# Tuning a minibinder against a DUF4258 protein

The target is a DUF4258 domain-containing protein from Gammaproteobacteria, possibly just one domain of it. The site combines hydrophobic strand residues, several loops and a helix bearing arginines.

Target sequence: MARDPNVSRVFSGHARQRMRERQVHADWVDHVLREGRVDETRQEHGTWRYRVAFVDNWGRSAVVTAIPQTDTLVIVTVTRSE

Starting binder, 83 residues: SRREVDRLYRALASGDPERARRVAEFLAELIRRGQVARAYRLMSRLFDRAERRGDGEVLRRVERAADRVDAALERVEAERERQ

Predicted starting complex, target first:
């Protein structure tokens, strides 16, 4: 699901704010979802969440946290080290 | 729907804080009724329109509404955790 390019992505207000502050585009988030590793699938606060981690060739890390819905992936957190 | 986004956007652009509050409450109510994807799709379209039009005041109002939506989701999640 997280890697399926046909699943709609929508962004929480928090995620959009972080993306704007760090000049992160939706294409980059989609890249993380495709190329990263699901390092955790857990239920937090009663909601099912995927945590997708990506490390580039320079050791910089990114984490995208998402809540799957029926045909939509709600992106709730986007973080990037460095 | 496009008509729904148009209505919500006009309310946010009106300058009337009560109309902006009603938009935020409408979206938060969708969350409470389990229509999470719909709430976030509407919010995403409001953000996109505000950004395309370069309307910083409306963008700030969309951001505040989004904070309310995010908070509503957190409350729903916390309630589920207690059960």
């Amino acid at each position: 699901m997280a890697r399926d390019p046909n699943v709609s992505r929508v962004f929480s207000g928090h995620a959009r704010q972080r993306m704007r502050e760090r000049q992160v585009h939706a294409d980059w988030v989609d890249h993380v979802l495709r190329e990263g590793r699901v390092d955790e699938t857990r239920q937090e606060h009663g909601t099912w969440r995927y945590r997708v981690a990506f490390v580039d060739n320079w050791g910089r890390s990114a984490v995208v946290t998402a809540i799957p819905q029926t045909d939509t992936l709600v992106i709730v957190t986007v973080t990037r080290s460095e | 729907s496009r008509r729904e986004v148009d209505r919500l956007y006009r309310a946010l652009a009106s300058g009337d804080p009560e109309r902006a509050r009603r938009v935020a409450e409408f979206l938060a109510e969708l969350i409470r009724r389990g229509q999470v994807a719909r709430a976030y799709r509407l919010m995403s379209r409001l953000f996109d329109r505000a950004e395309r039009r370069g309307d910083g005041e409306v963008l700030r109002r969309v951001e505040r509404a989004a904070d309310r939506v995010d908070a509503a989701l957190e409350r729903v999640e916390a309630e589920r955790e207690r059960q």

The binder meets the target with its third and fourth helices. Each step makes one substitution in the incumbent, the best design so far. All structures and binding effects are computed, not measured, and may be mistaken.

## Step 1: L to F at position 73

Binder L73, in helix 4, only grazes target I67. The change is predicted to hurt, so leucine stays. No reliable pose emerges, perhaps because the larger ring does not fit the interface as currently arranged.

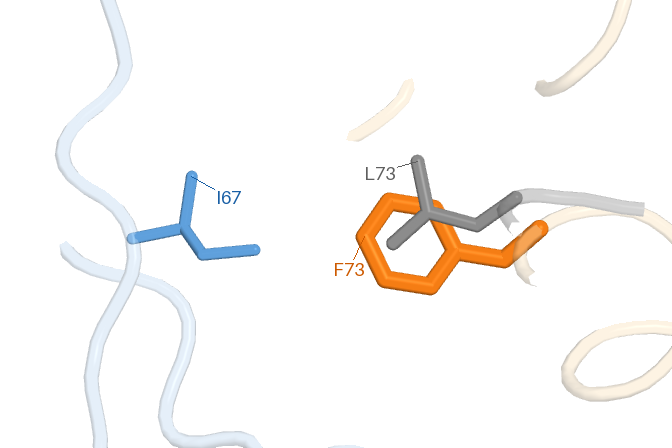
L to F at position 73 near target I67, with the old side chain gray, the new one orange and target residues blue. In every panel, a dashed line is a polar contact in that particular model; the description keeps to bonds found in a majority of the models.

## Step 2: S to N at position 44

Binder S44, in helix 3, just brushes target R16. The asparagine variant is expected to gain affinity and becomes the incumbent. N44 rests against target V10 and F11, hydrogen bonding to the F11 backbone and to R16, while binder R41 gains contact with V10. The longer amide probably reaches partners that serine cannot.

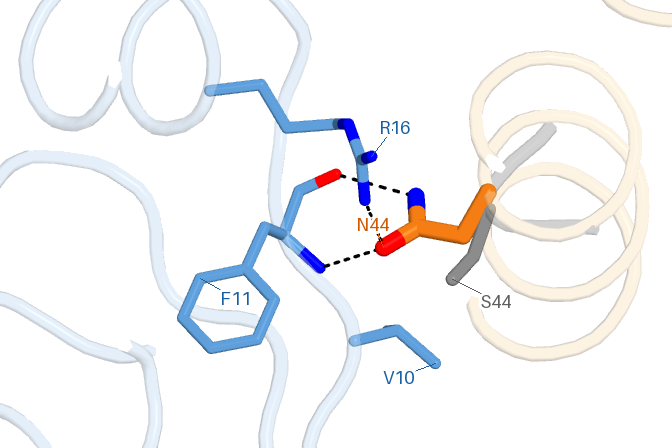
S to N at position 44, with target V10, F11 and R16.

## Step 3: Y to F at position 40

Binder Y40, in helix 3, lies against target V10, S12 and V74. Carrying phenylalanine, the binder is greatly impaired in predicted binding, and tyrosine stays. The variant has no dependable pose. Only the hydroxyl is removed, so it appears important, although the contacts do not show why.

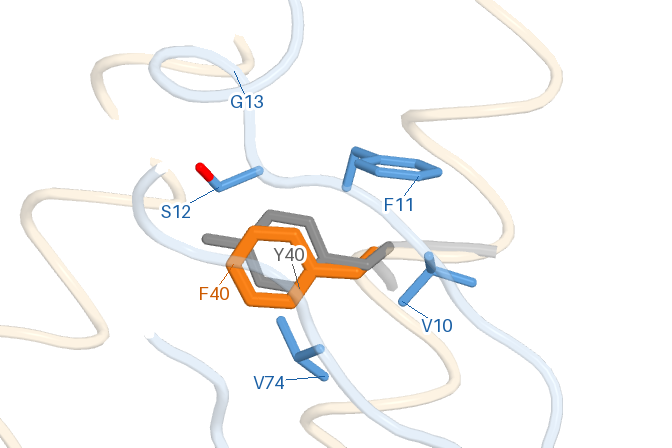
Y to F at position 40, with target V10, S12 and V74.

## Step 4: N to M at position 44

Binder N44 combines packing with hydrogen bonds to target F11 and R16. Methionine gives a far looser predicted binder and is dropped. It still touches target V10 and F11 but forms neither bond, and binder E77 loses its salt bridge to target R49, among other losses. Polar bonding seems to be what makes asparagine useful.

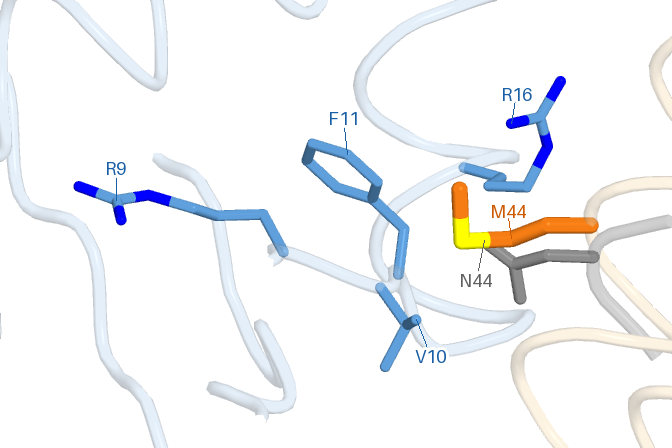
N to M at position 44, with target V10, F11 and R16.

## Step 5: D to S at position 70

Binder D70, in helix 4, hydrogen bonds to the backbone of target G13 and H14. The change seems to hurt predicted binding badly, so aspartate remains. No convincing pose is found. A carboxylate suits the exposed backbone NH groups at the start of a helix, and short, neutral serine is probably a poor replacement.

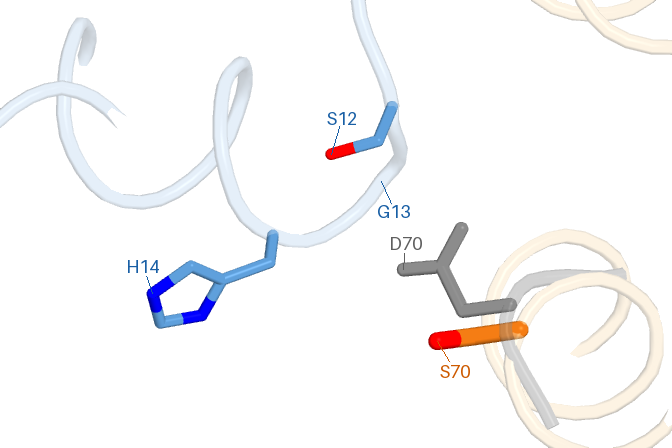
D to S at position 70, overlaid on the earlier pose, with target S12, G13 and H14.

## Step 6: E to Y at position 74

Binder E74, in helix 4, has no lasting contact with the target. The tyrosine variant is predicted to gain affinity and takes over as incumbent. Y74 settles against target I67 and the pose shifts. Binder Y40 now reaches target F11, binder F47 meets target G13, and the backbone of binder N44 bonds to target R16, while binder A37 and R41 give up contacts. The benefit could come from covering hydrophobic I67, from the new seating, or both.

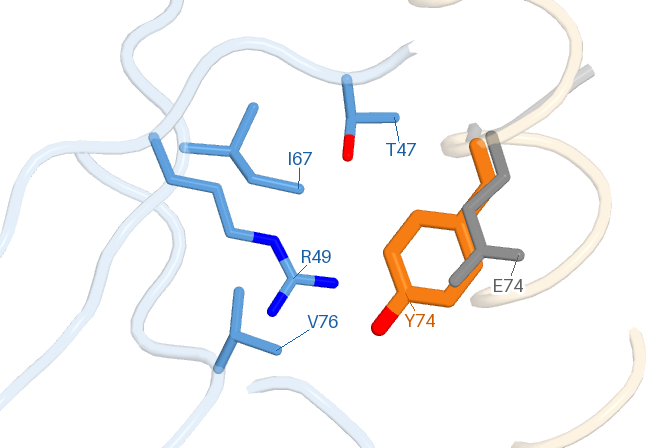
E to Y at position 74, with the old binder overlaid on the new pose, near target T47, R49, I67 and V76.

## Step 7: R to A at position 7

Binder R7 sits in helix 1, away from the target. With alanine, the binder is impaired in computed binding, so arginine stays. Alanine makes no steady contact either, leaving the result unexplained by the interface.

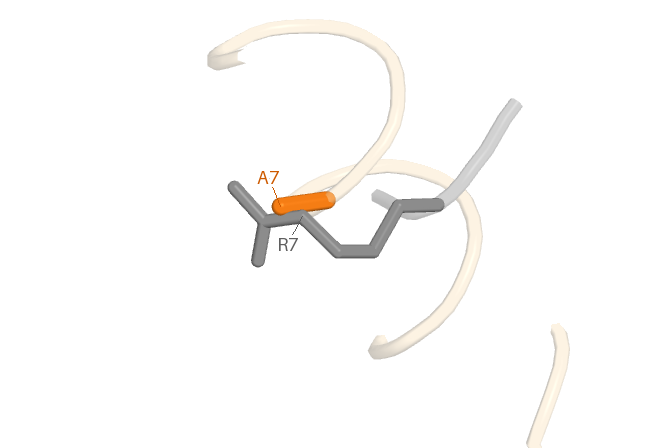
R to A at position 7, with no target residue near enough to draw.

## Step 8: Y to S at position 40

Binder Y40 now covers target V10, F11, S12 and V74. Serine yields a much looser modelled binder and is discarded. The pose becomes uncertain, plausibly because the ring's packing is gone. Together with step 3, this suggests that the whole tyrosine side chain matters.

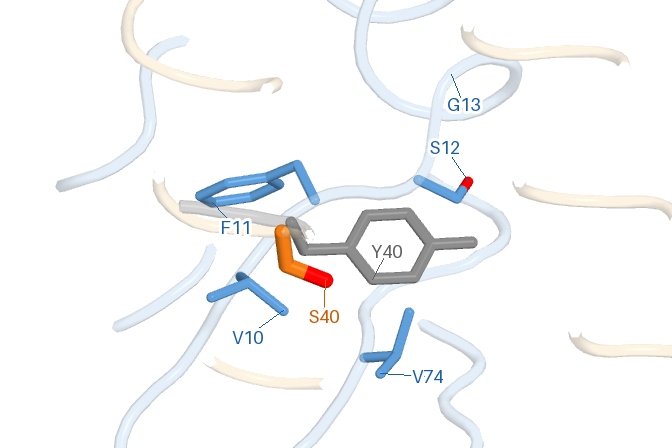
Y to S at position 40, overlaid on the earlier pose, with target V10, F11, S12 and V74.

## Step 9: E to D at position 77

Binder E77, in helix 4, lies along target T47 and I67 and hydrogen bonds to Q69. Shortening it is predicted to hurt severely, so glutamate remains. The variant cannot be placed reliably. Since the charge is unchanged, lost reach is a likely cause.

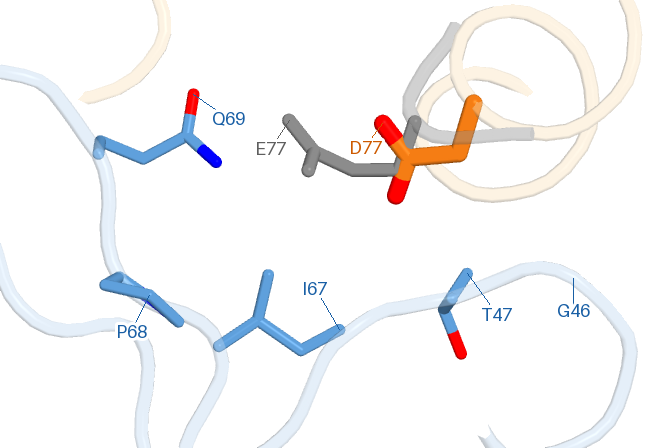
E to D at position 77, overlaid on the earlier pose, with target T47, I67 and Q69.

## Step 10: D to S at position 48

Binder D48, in helix 3, forms a salt bridge with target R16. The serine variant is expected to lose much of its affinity and is set aside. It finds no settled pose, probably because a neutral hydroxyl cannot replace the charge pairing.

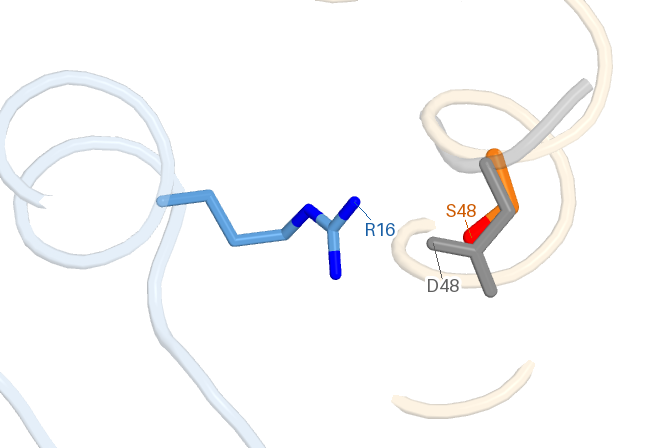
D to S at position 48, with target R16.

## Step 11: A to P at position 78

Binder A78 makes only glancing contact with target T47. Carrying proline, the binder is sharply impaired in predicted binding, and alanine stays. No trustworthy pose results. Proline lacks the backbone NH that a helix relies on, so it may distort helix 4.

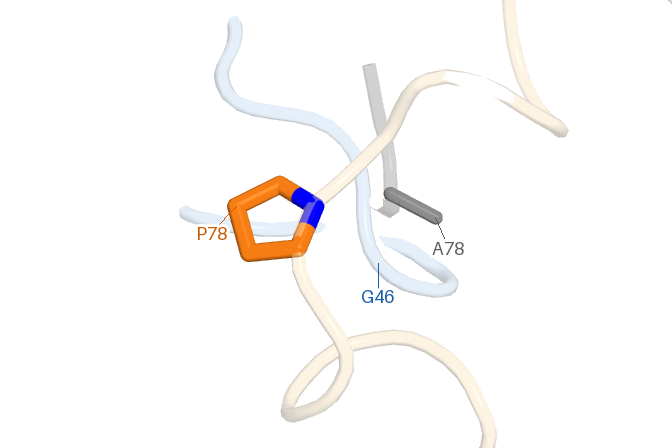
A to P at position 78, overlaid on the earlier pose, with target G46.

## Step 12: E to D at position 63

Binder E63, in helix 4, makes a salt bridge to target R20. Aspartate produces a far looser predicted binder and is not kept. The bridge survives, but the contacts that binder Y40, N44 and F47 gained in step 6 disappear as some older ones return. Holding the bridge with a shorter side chain may pull the binder toward its earlier seating.

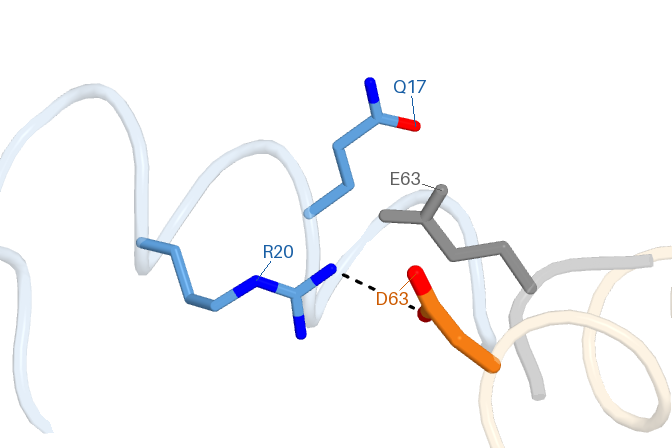
E to D at position 63, with target Q17 and R20.

## Step 13: E to Y at position 63

The starting point is again binder E63, paired with target R20. This change seems to hurt in the prediction, so glutamate stays. Y63 leans on target Q17 instead, binder L59 loses contact with target R20, and the backbone bond from binder N44 to target R16 goes. Both charge and length appear to count here.

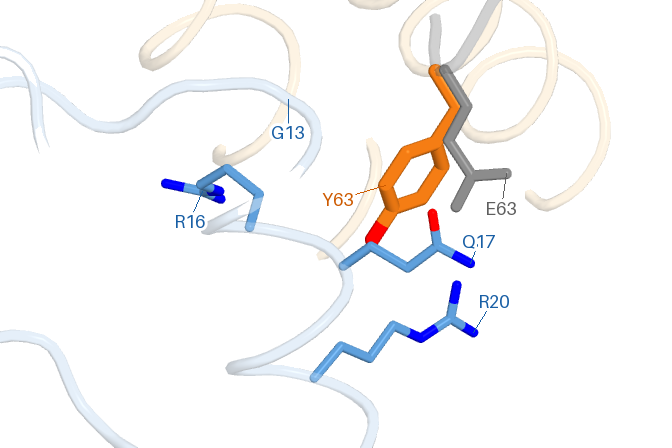
E to Y at position 63, with target R16, Q17 and R20.

## Step 14: L to V at position 73

In the current pose, binder L73 sits against target V74. The valine variant is predicted to lose affinity heavily and is dropped. It has no well-defined pose. Valine is shorter and less suited to helices, and either property could be responsible.

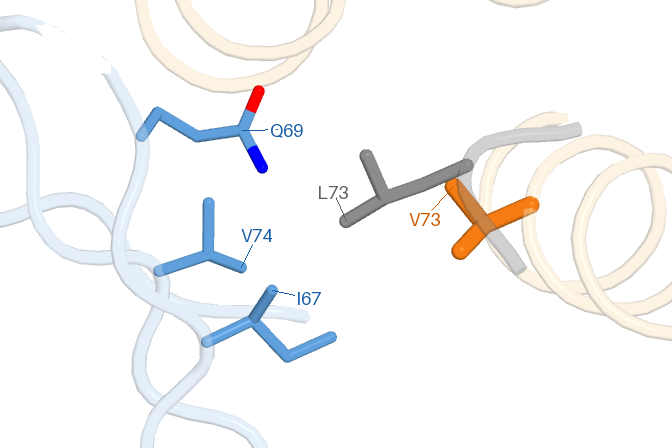
L to V at position 73, with target I67, Q69 and V74.

## Step 15: L to F at position 73

Binder L73 still touches target V74. With phenylalanine, the binder is improved in predicted binding and becomes the incumbent. F73 spans target I67, Q69 and V74, although binder Y74 and E77 leave I67 and binder Y40 leaves target F11.

The same substitution fares worse in step 1, before N44 and Y74 are present. The shifted pose may have made room for the ring, which suggests that a substitution's value depends on its surroundings.

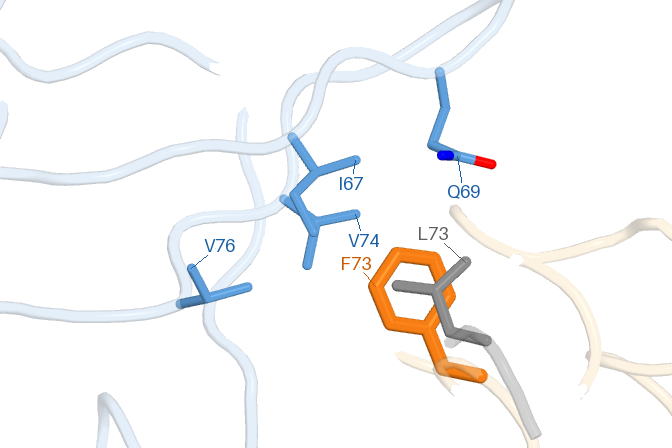
L to F at position 73, with target I67, Q69, V74 and V76.

## Step 16: E to A at position 81

Binder E81, late in helix 4, lies near the similarly charged target E44. Alanine gives a binder predicted to be about as tight as the incumbent, which stands. A81 touches target G46. Any repulsion removed is probably minor.

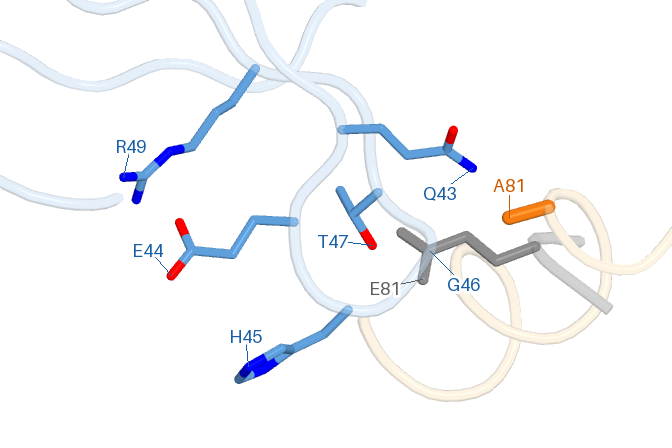
E to A at position 81, with target E44, H45 and G46.

## Step 17: M to L at position 43

Binder M43, in helix 3, rests on target S12 and G13. The change seems to do little to predicted binding, so methionine stays. L43 only skims G13 and binder D70 loses its packing against S12, but binder Y74 and E77 regain target I67 and T47, respectively. The gains and losses may cancel.

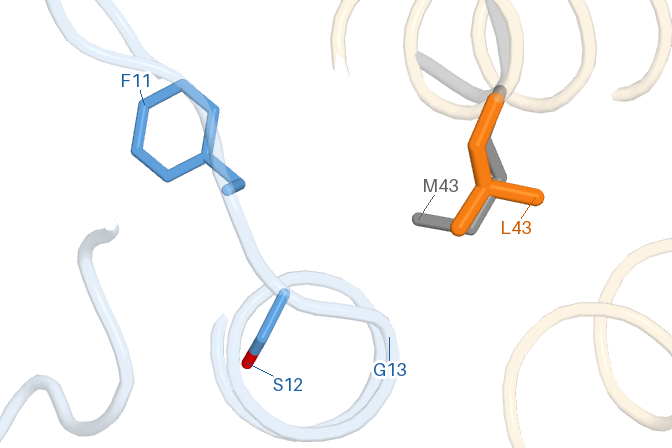
M to L at position 43, with target F11, S12 and G13.

## Step 18: A to L at position 37

Binder A37, in helix 3, contacts target T72. The leucine variant is expected to keep roughly the same affinity and is not adopted. L37 reaches target S8, D71 and T72, and binder R41 adds a hydrogen bond to S8. The contacts do not explain why this brings no clear gain.

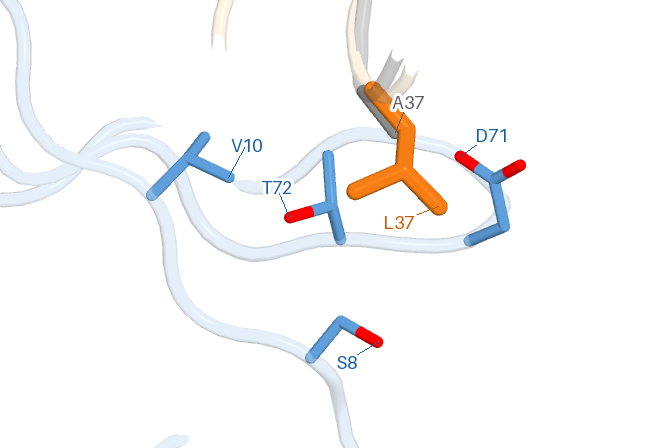
A to L at position 37, with target S8, D71 and T72.

## What this target wants

The best design is the incumbent from step 15, carrying S to N at position 44, E to Y at position 74 and L to F at position 73. It is predicted to bind far better than the start, with a confidently modelled interface.

Final sequence: SRREVDRLYRALASGDPERARRVAEFLAELIRRGQVARAYRLMNRLFDRAERRGDGEVLRRVERAADRVDAAFYRVEAERERQ

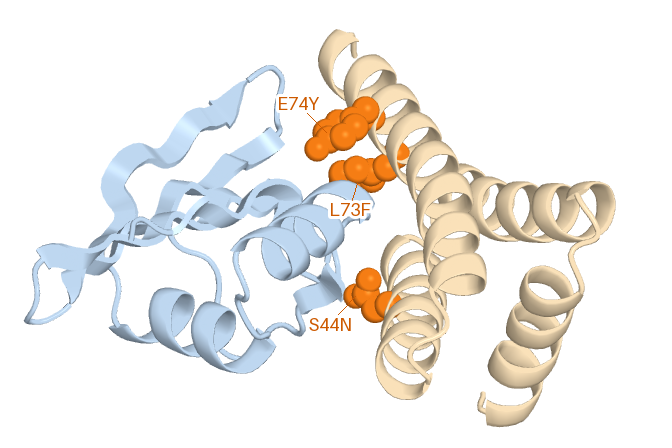
The final complex, with the target pale blue, the binder pale orange and side chains that differ from the start as orange spheres.

On binder helix 3, the predictions favor tyrosine at 40 against target V10, S12 and V74, asparagine at 44 bonding to the target F11 backbone, and an acid at 48 facing target R16. On helix 4, they favor glutamate at 63 for target R20, aspartate at 70 for the backbone of target G13 and H14, and glutamate at 77 for target Q69. Phenylalanine at 73 suits the patch around target I67 and V74 once binder N44 and Y74 are in place, even though Y74 ends without a steady contact of its own.

Binder positions 37, 43 and 81 tolerate the substitutions tried. The predictions argue against shortening the glutamates at 63 and 77 or the side chain at 73, removing the key acids, replacing Y40, N44 or the distant R7, and putting proline into helix 4.